Side-chain substitutions in a minibinder for Sutterella Cas2

The target is the CRISPR-associated endonuclease Cas2 from Sutterella.

Target sequence: MLIYAKYLVCYDVSSNSRRKKFSDALKDLGLVSMQGSVFYGDLKPAEVRALARKTAELLDPKEDKCFWFPCRLEVKDIQKCIGYDDWSFAEVDGHGTL

Starting binder sequence: SLVEALREFMKIIAKSGNLEEAKKKLKEAAKKDKKAKPLLSILWEDYSQTSKEEQKEMKELYEEQLKAMQ

Here is the predicted structure of the unmutated complex.
Amino acid sequence: MLIYAKYLVCYDVSSNSRRKKFSDALKDLGLVSMQGSVFYGDLKPAEVRALARKTAELLDPKEDKCFWFPCRLEVKDIQKCIGYDDWSFAEVDGHGTL
Amino acid sequence: SLVEALREFMKIIAKSGNLEEAKKKLKEAAKKDKKAKPLLSILWEDYSQTSKEEQKEMKELYEEQLKAMQ
Repeated sequence: MLIYAKYLVCYDVSSNSRRKKFSDALKDLGLVSMQGSVFYGDLKPAEVRALARKTAELLDPKEDKCFWFPCRLEVKDIQKCIGYDDWSFAEVDGHGTL
Repeated sequence: SLVEALREFMKIIAKSGNLEEAKKKLKEAAKKDKKAKPLLSILWEDYSQTSKEEQKEMKELYEEQLKAMQ
């Protein structure tokens, strides 16, 4: 069954080293950061399985949390509706200062 | 926070037995946190427009992930 192509991936990783490795793995899957601990984008079924493998490989099961779920939302829909920092702020924070 | 709102949505969908129960719980969550209301509303609209088969699969996924999060 193929319901959705879009996913939200949320995590809470306490180690700076593990967080960097995990965020890089999410970027390699084609996901983009919406804010510091939330990534968004298209995942095929094989890529969802790869995400699950990366969480098991890179994250500490005692200290770290990660979850994901499918959705049909576009980034602009989320930013327009929720009153959190907009997408460009999150991108500038991760892009322009490093 | 966006993560907390997403987690709350997942909990409500996973724990509710039907769409009417889920909607009632989401309305109550939105009253308690007005900043989350727009997000909860758009997530509900997205979820409620899917087929019953898709809703069942999403609910099962949410249940599995809630167990993993402890």

Nothing here was measured: all structures and effects on binding are computed predictions.

1. Changing binder glutamate 57 to aspartate, tyrosine 62 to asparagine and methionine 69 to aspartate is strongly disfavored by the calculation. In the baseline, here the starting design, these helix 4 residues rest against target Met1 and Ile3, Phe69, and Phe67, respectively. The variant cannot be placed reliably, perhaps because small polar groups cover aromatic rings poorly.

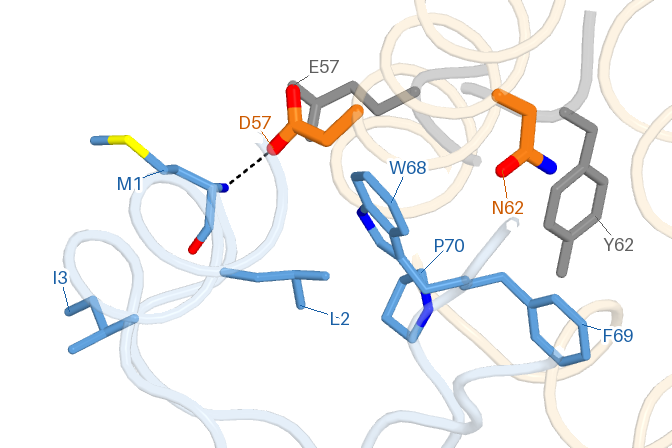
Tyrosine 62 to asparagine and glutamate 57 to aspartate near target Met1, Ile3 and Phe69, with old side chains gray, new ones orange and target residues blue. Only one of the repeated predictions is pictured each time, with dashes for its possible hydrogen bonds; some don't hold up in repeat predictions, and the text doesn't count them.

2. With leucine 2 to lysine, arginine 7 to histidine and glutamate 54 to arginine, the design ranks far lower. Leu2 and Arg7, in helix 1, had met target Val38 and Phe67, while Glu54, in helix 4, formed a salt bridge with target Arg72. No dependable pose emerges, and reversing that charge plausibly turns attraction into repulsion.

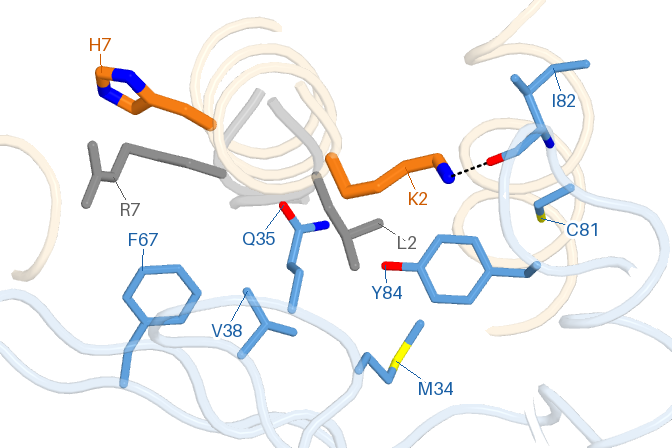
Leucine 2 to lysine and arginine 7 to histidine near target Val38 and Phe67.

3. The calculation disfavors aspartate 46 to glutamate, tyrosine 62 to leucine and glutamine 65 to isoleucine. Baseline Asp46, in helix 3, and Gln65, in helix 4, hydrogen-bond to the target backbone at Arg72 and Trp68, respectively. The new pose is uncertain, but glutamate may overreach, isoleucine's side chain cannot hydrogen-bond, and leucine offers target Phe69 no ring.

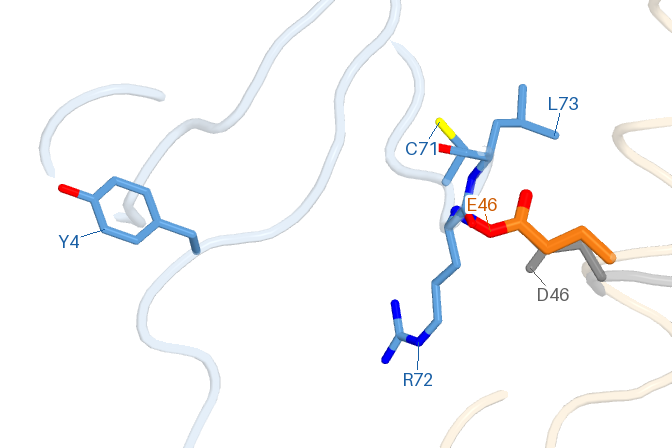
Aspartate 46 to glutamate beside target Arg72 and Leu73.

4. Glutamate 57 to aspartate, leucine 66 to isoleucine and methionine 69 to isoleucine, all in helix 4, rank higher and become the baseline. The pose shifts: Asp57 leaves target Ile3 and only grazes Met1, Ile69 preserves the contact with target Phe67, and position 66 still has no lasting partner. These contacts do not explain the gain.

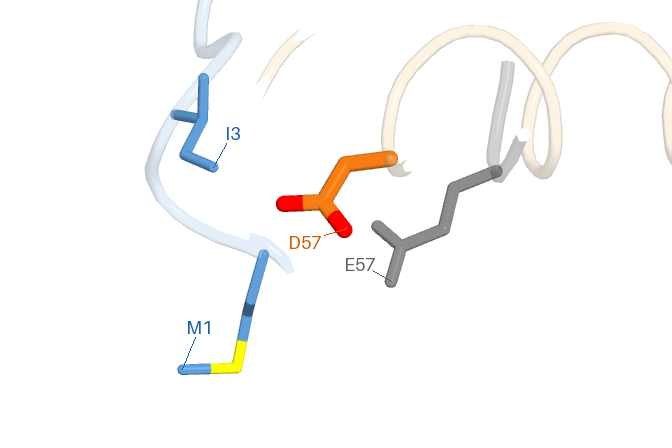
Glutamate 57 to aspartate near target Met1 and Ile3.

5. Leucine 39 to methionine, isoleucine 42 to valine and threonine 50 to phenylalanine are favored and carried forward. In a shifted pose, helix 3 residues 39 and 42 still meet target Cys81, and Met39 also reaches Asp85. Loop residue 50 adds target Cys71 to its Arg72 contact, and binder Asp46 gains Cys71 too. Broader coverage may outweigh binder Tyr62's lost hydrogen bond to the target's Pro70 backbone.

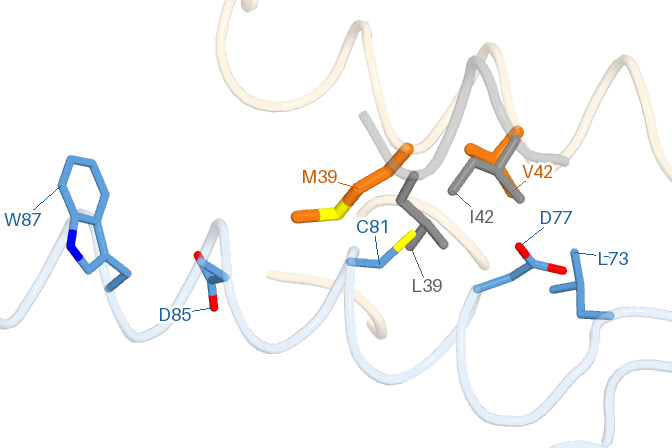
Isoleucine 42 to valine and leucine 39 to methionine near target Cys81 and Asp85.

6. A far lower rank follows leucine 6 to methionine, aspartate 46 to glutamate and phenylalanine 50 to valine. Leu6, in helix 1, had nestled against target Leu8, Phe67 and Phe69, while Asp46 hydrogen-bonded to the backbone of target Arg72 and Leu73. No trustworthy pose is found. Lengthening residue 46 while shrinking residue 50 may spoil the fit to that loop.

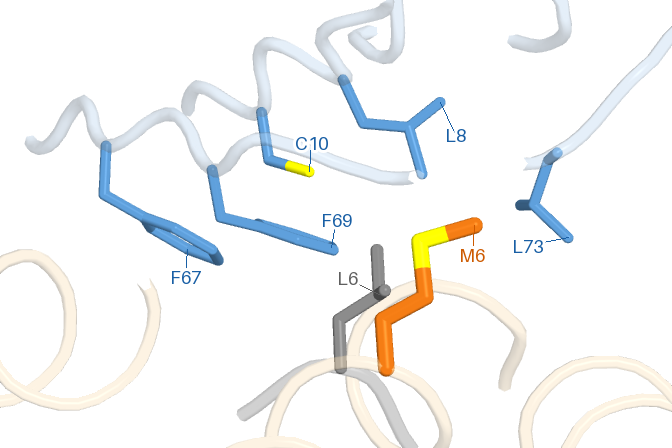
Leucine 6 to methionine among target Leu8, Phe67 and Phe69.

7. Phenylalanine 50 to glycine, tyrosine 62 to leucine and isoleucine 69 to alanine are heavily disfavored. As the pose shifts, Gly50 loses target Cys71 and scarcely reaches Arg72, Leu62 keeps target Phe69 but loses Pro70, and Ala69 leaves target Phe67. Each side chain is smaller, so lost nonpolar coverage is a likely cause.

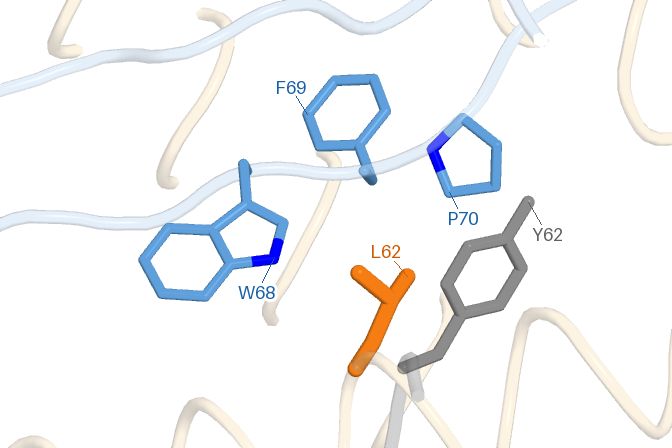
Tyrosine 62 to leucine beside target Phe69 and Pro70.

8. The design ranks much lower with serine 1 to tyrosine, leucine 6 to methionine and phenylalanine 9 to tryptophan. The pose moves, and Met6 adds target Cys10 and Val38. However, Trp9 in helix 1 only brushes target Phe69, which Phe9 covered, and binder Met10 loses that ring. Terminal residue 1 stays marginal, trading target Asp85 for Tyr84. The added bulk may unseat the helix.

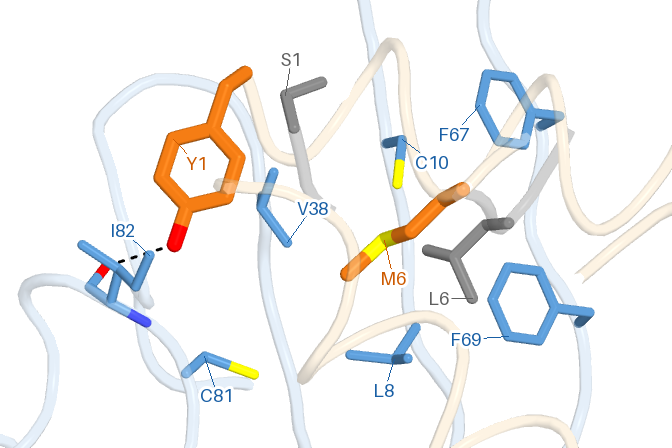
Leucine 6 to methionine and serine 1 to tyrosine, with target Leu8, Cys10, Val38 and Phe69.

9. Arginine 7 to lysine, aspartate 46 to asparagine and glutamine 49 to glutamate rank lower. Lys7 meets target Phe67 more fully, but Glu49, in helix 3, loses a faint contact with target Arg72. Asn46 keeps the hydrogen bond to the target's Arg72 backbone while losing the one to Leu73 and the Cys71 contact. A carboxylate may accept backbone hydrogen bonds better here than an amide.

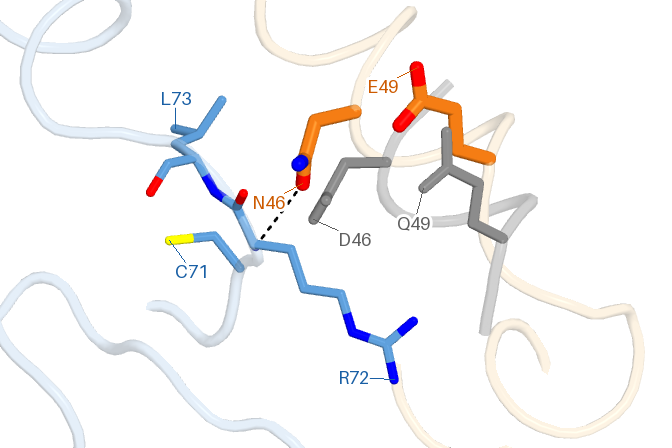
Aspartate 46 to asparagine and glutamine 49 to glutamate beside target Cys71, Arg72 and Leu73.

10. Within helix 1, valine 3 to alanine, arginine 7 to lysine and methionine 10 to phenylalanine are disfavored. Lys7 again settles against target Phe67, but binder residues 3, 6 and 10 all lose that ring, and Ala3 only skims target Cys10 and Val38. The helix seems to fit this hydrophobic surface less closely.

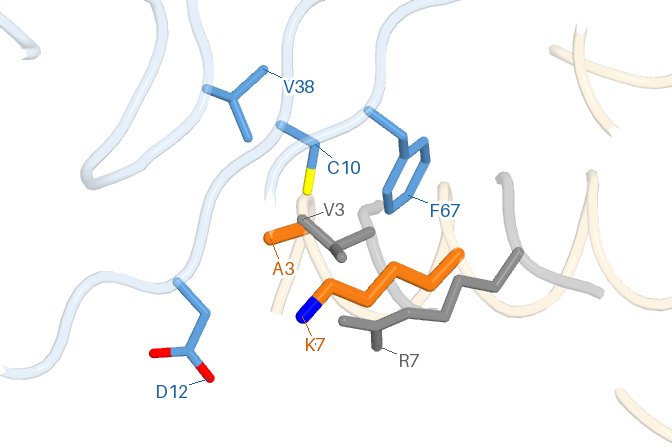
Valine 3 to alanine and arginine 7 to lysine near target Cys10, Val38 and Phe67.

11. Combining leucine 6 to methionine, arginine 7 to lysine and phenylalanine 50 to leucine lowers the rank. In a shifted pose, Met6 keeps leucine's partners and Lys7 lies against target Phe67. Leu50 retains target Arg72, but both it and Asp46 lose target Cys71. Although binder Met58 picks up that cysteine, leucine may be an incomplete replacement for the ring.

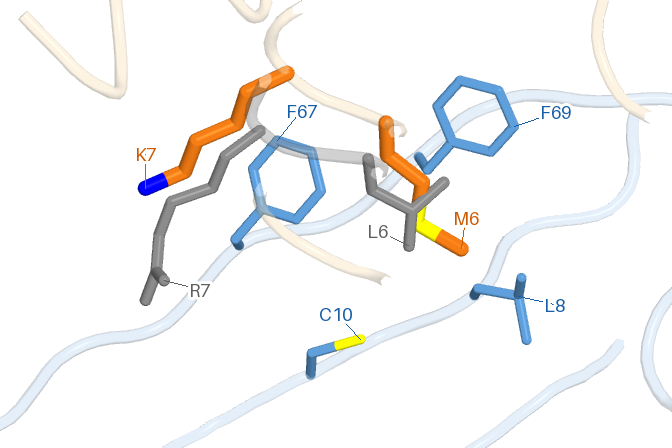
Leucine 6 to methionine and arginine 7 to lysine near target Leu8, Phe67 and Phe69.

12. The calculation favors arginine 7 to glutamine, aspartate 57 to glutamate and tyrosine 62 to phenylalanine, which form the new baseline. Gln7 rests on target Phe67, which arginine hardly reached, and Phe62 keeps target Phe69 and Pro70 without the hydroxyl. Glu57 hydrogen-bonds to the backbone of target Met1 and Leu2, which aspartate only grazed. Its extra reach may help, though no substitution is isolated.

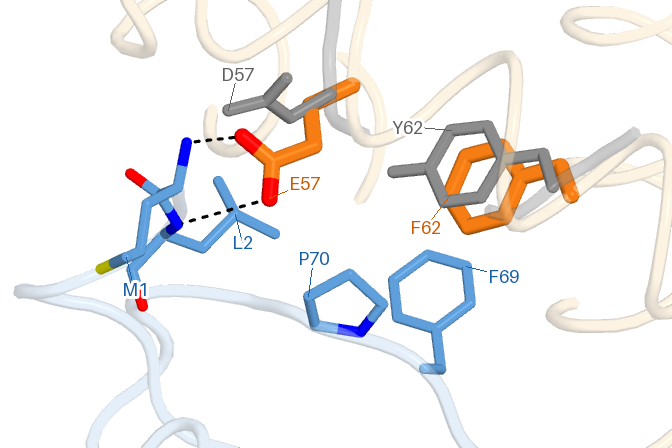
Aspartate 57 to glutamate and tyrosine 62 to phenylalanine beside target Met1, Leu2, Phe69 and Pro70.

13. Leucine 2 to histidine, glutamine 49 to lysine and leucine 61 to methionine rank lower. His2 gains a hydrogen bond to target Gln35, and Met61, in helix 4, exchanges target Trp68 for Tyr7. The pose shifts, and binder residues 49 and 46 lose hydrogen bonds to target Arg72 and Leu73, respectively. Those losses may outweigh the new bond.

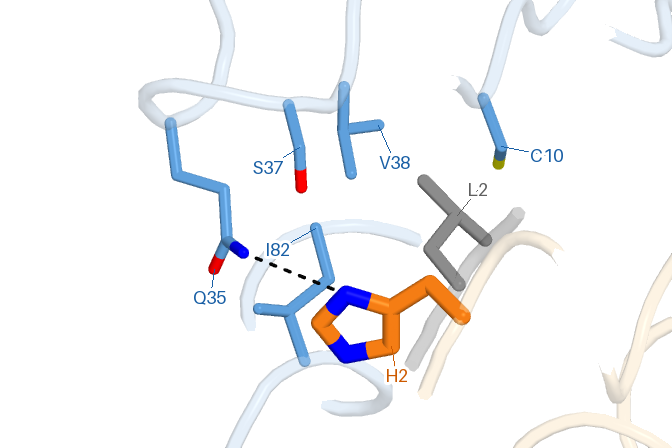
Leucine 2 to histidine near target Gln35, Val38 and Ile82, with the old binder laid onto the new pose.

14. Serine 1 to asparagine, lysine 23 to glutamine and phenylalanine 50 to glutamine are strongly disfavored. Residue 1 and helix 2 residue 23 give up only faint contacts, with target Asp85 and Thr97. Gln50 loses target Leu2 and Cys71 and hardly meets Arg72, while the shifted pose costs Asp46 its hydrogen bond to target Leu73. The missing ring is the likeliest cause.

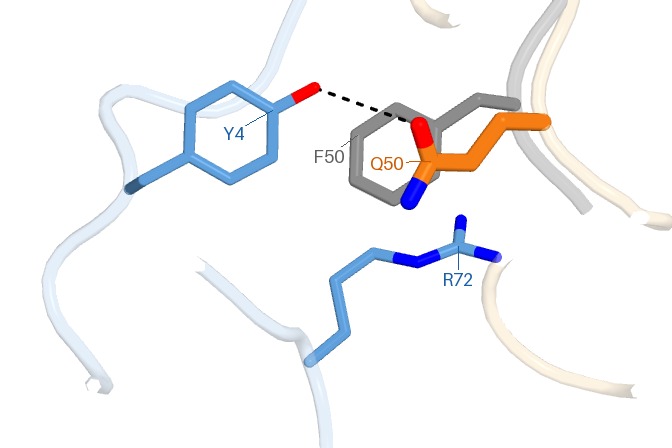
Phenylalanine 50 to glutamine near target Arg72, with the old binder laid onto the new pose.

15. With glutamine 7 to methionine, methionine 39 to valine and aspartate 46 to valine, the rank falls sharply. The original residues met target Phe67, Cys81 and the Cys71 to Leu73 stretch, respectively. The variant's placement is unreliable, but valine's side chain cannot supply Asp46's hydrogen bonds, which may leave the target backbone unsatisfied.

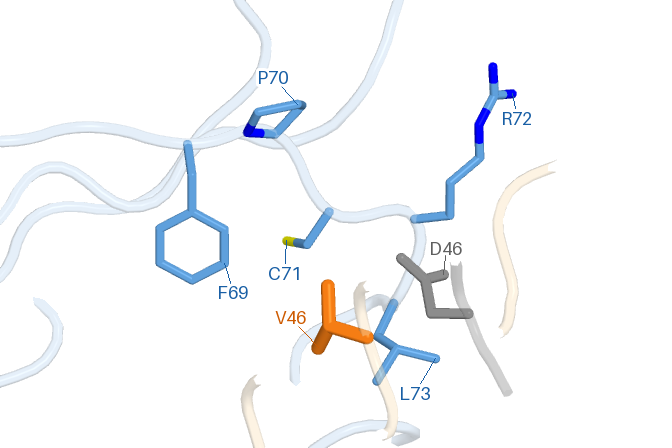
Aspartate 46 to valine beside target Cys71, Arg72 and Leu73.

16. Aspartate 46 to leucine, phenylalanine 50 to aspartate and glutamate 54 to tryptophan rank far lower. All three original residues engaged target Arg72, through a backbone hydrogen bond, ring contact and a salt bridge, respectively. No credible pose results, probably because none of the replacements preserves that chemistry.

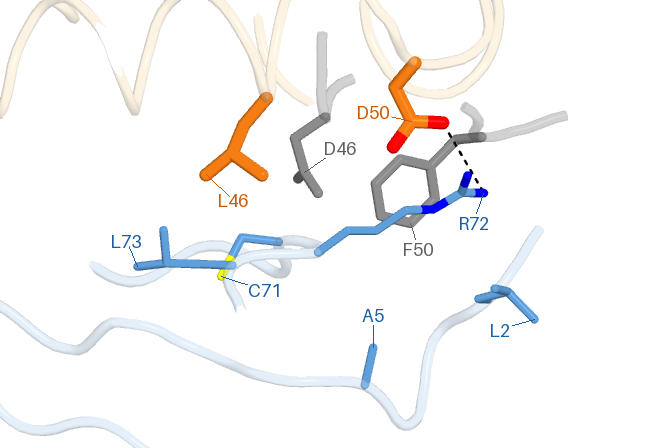
Aspartate 46 to leucine and phenylalanine 50 to aspartate near target Leu2, Cys71, Arg72 and Leu73.

The best design comes from trial 12 and carries the substitutions of trials 4 and 5, with position 57 restored to glutamate. It ranks far higher than the start, and its interface is predicted with confidence.

Final binder sequence: SLVEALQEFMKIIAKSGNLEEAKKKLKEAAKKDKKAKPMLSVLWEDYSQFSKEEQKEMKELFEEQIKAIQ

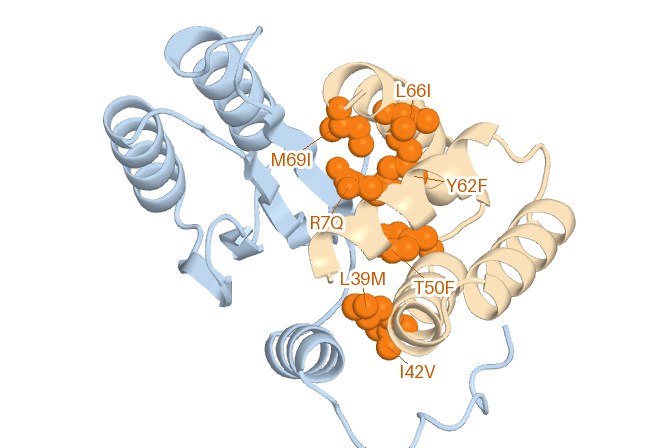
The final complex, with the target pale blue, the binder pale orange and side chains that differ from the start as orange spheres.

Because substitutions came in groups, individual preferences remain inferences. The predictions favor close, largely nonpolar coverage of target Phe67, Phe69 and Pro70, supplied by binder Val3, Leu6, Phe9, Met10, Leu61, Ile69 and an aromatic ring at 62. Binder Met39 and Val42 cover target Cys81.

Around target Cys71 to Leu73, the predictions favor a short carboxylate at binder position 46 for backbone hydrogen bonds, phenylalanine at 50 for surface coverage, and glutamate at 54 to pair with Arg72. Binder Glu57 and Gln65 add hydrogen bonds to the target backbone at its N-terminus and at Trp68.

The calculation disfavors every tested combination that replaces Asp46, Phe50 or Glu54, removes the ring at 62, or puts methionine at 6. These are the changes to avoid, even when they bring new contacts.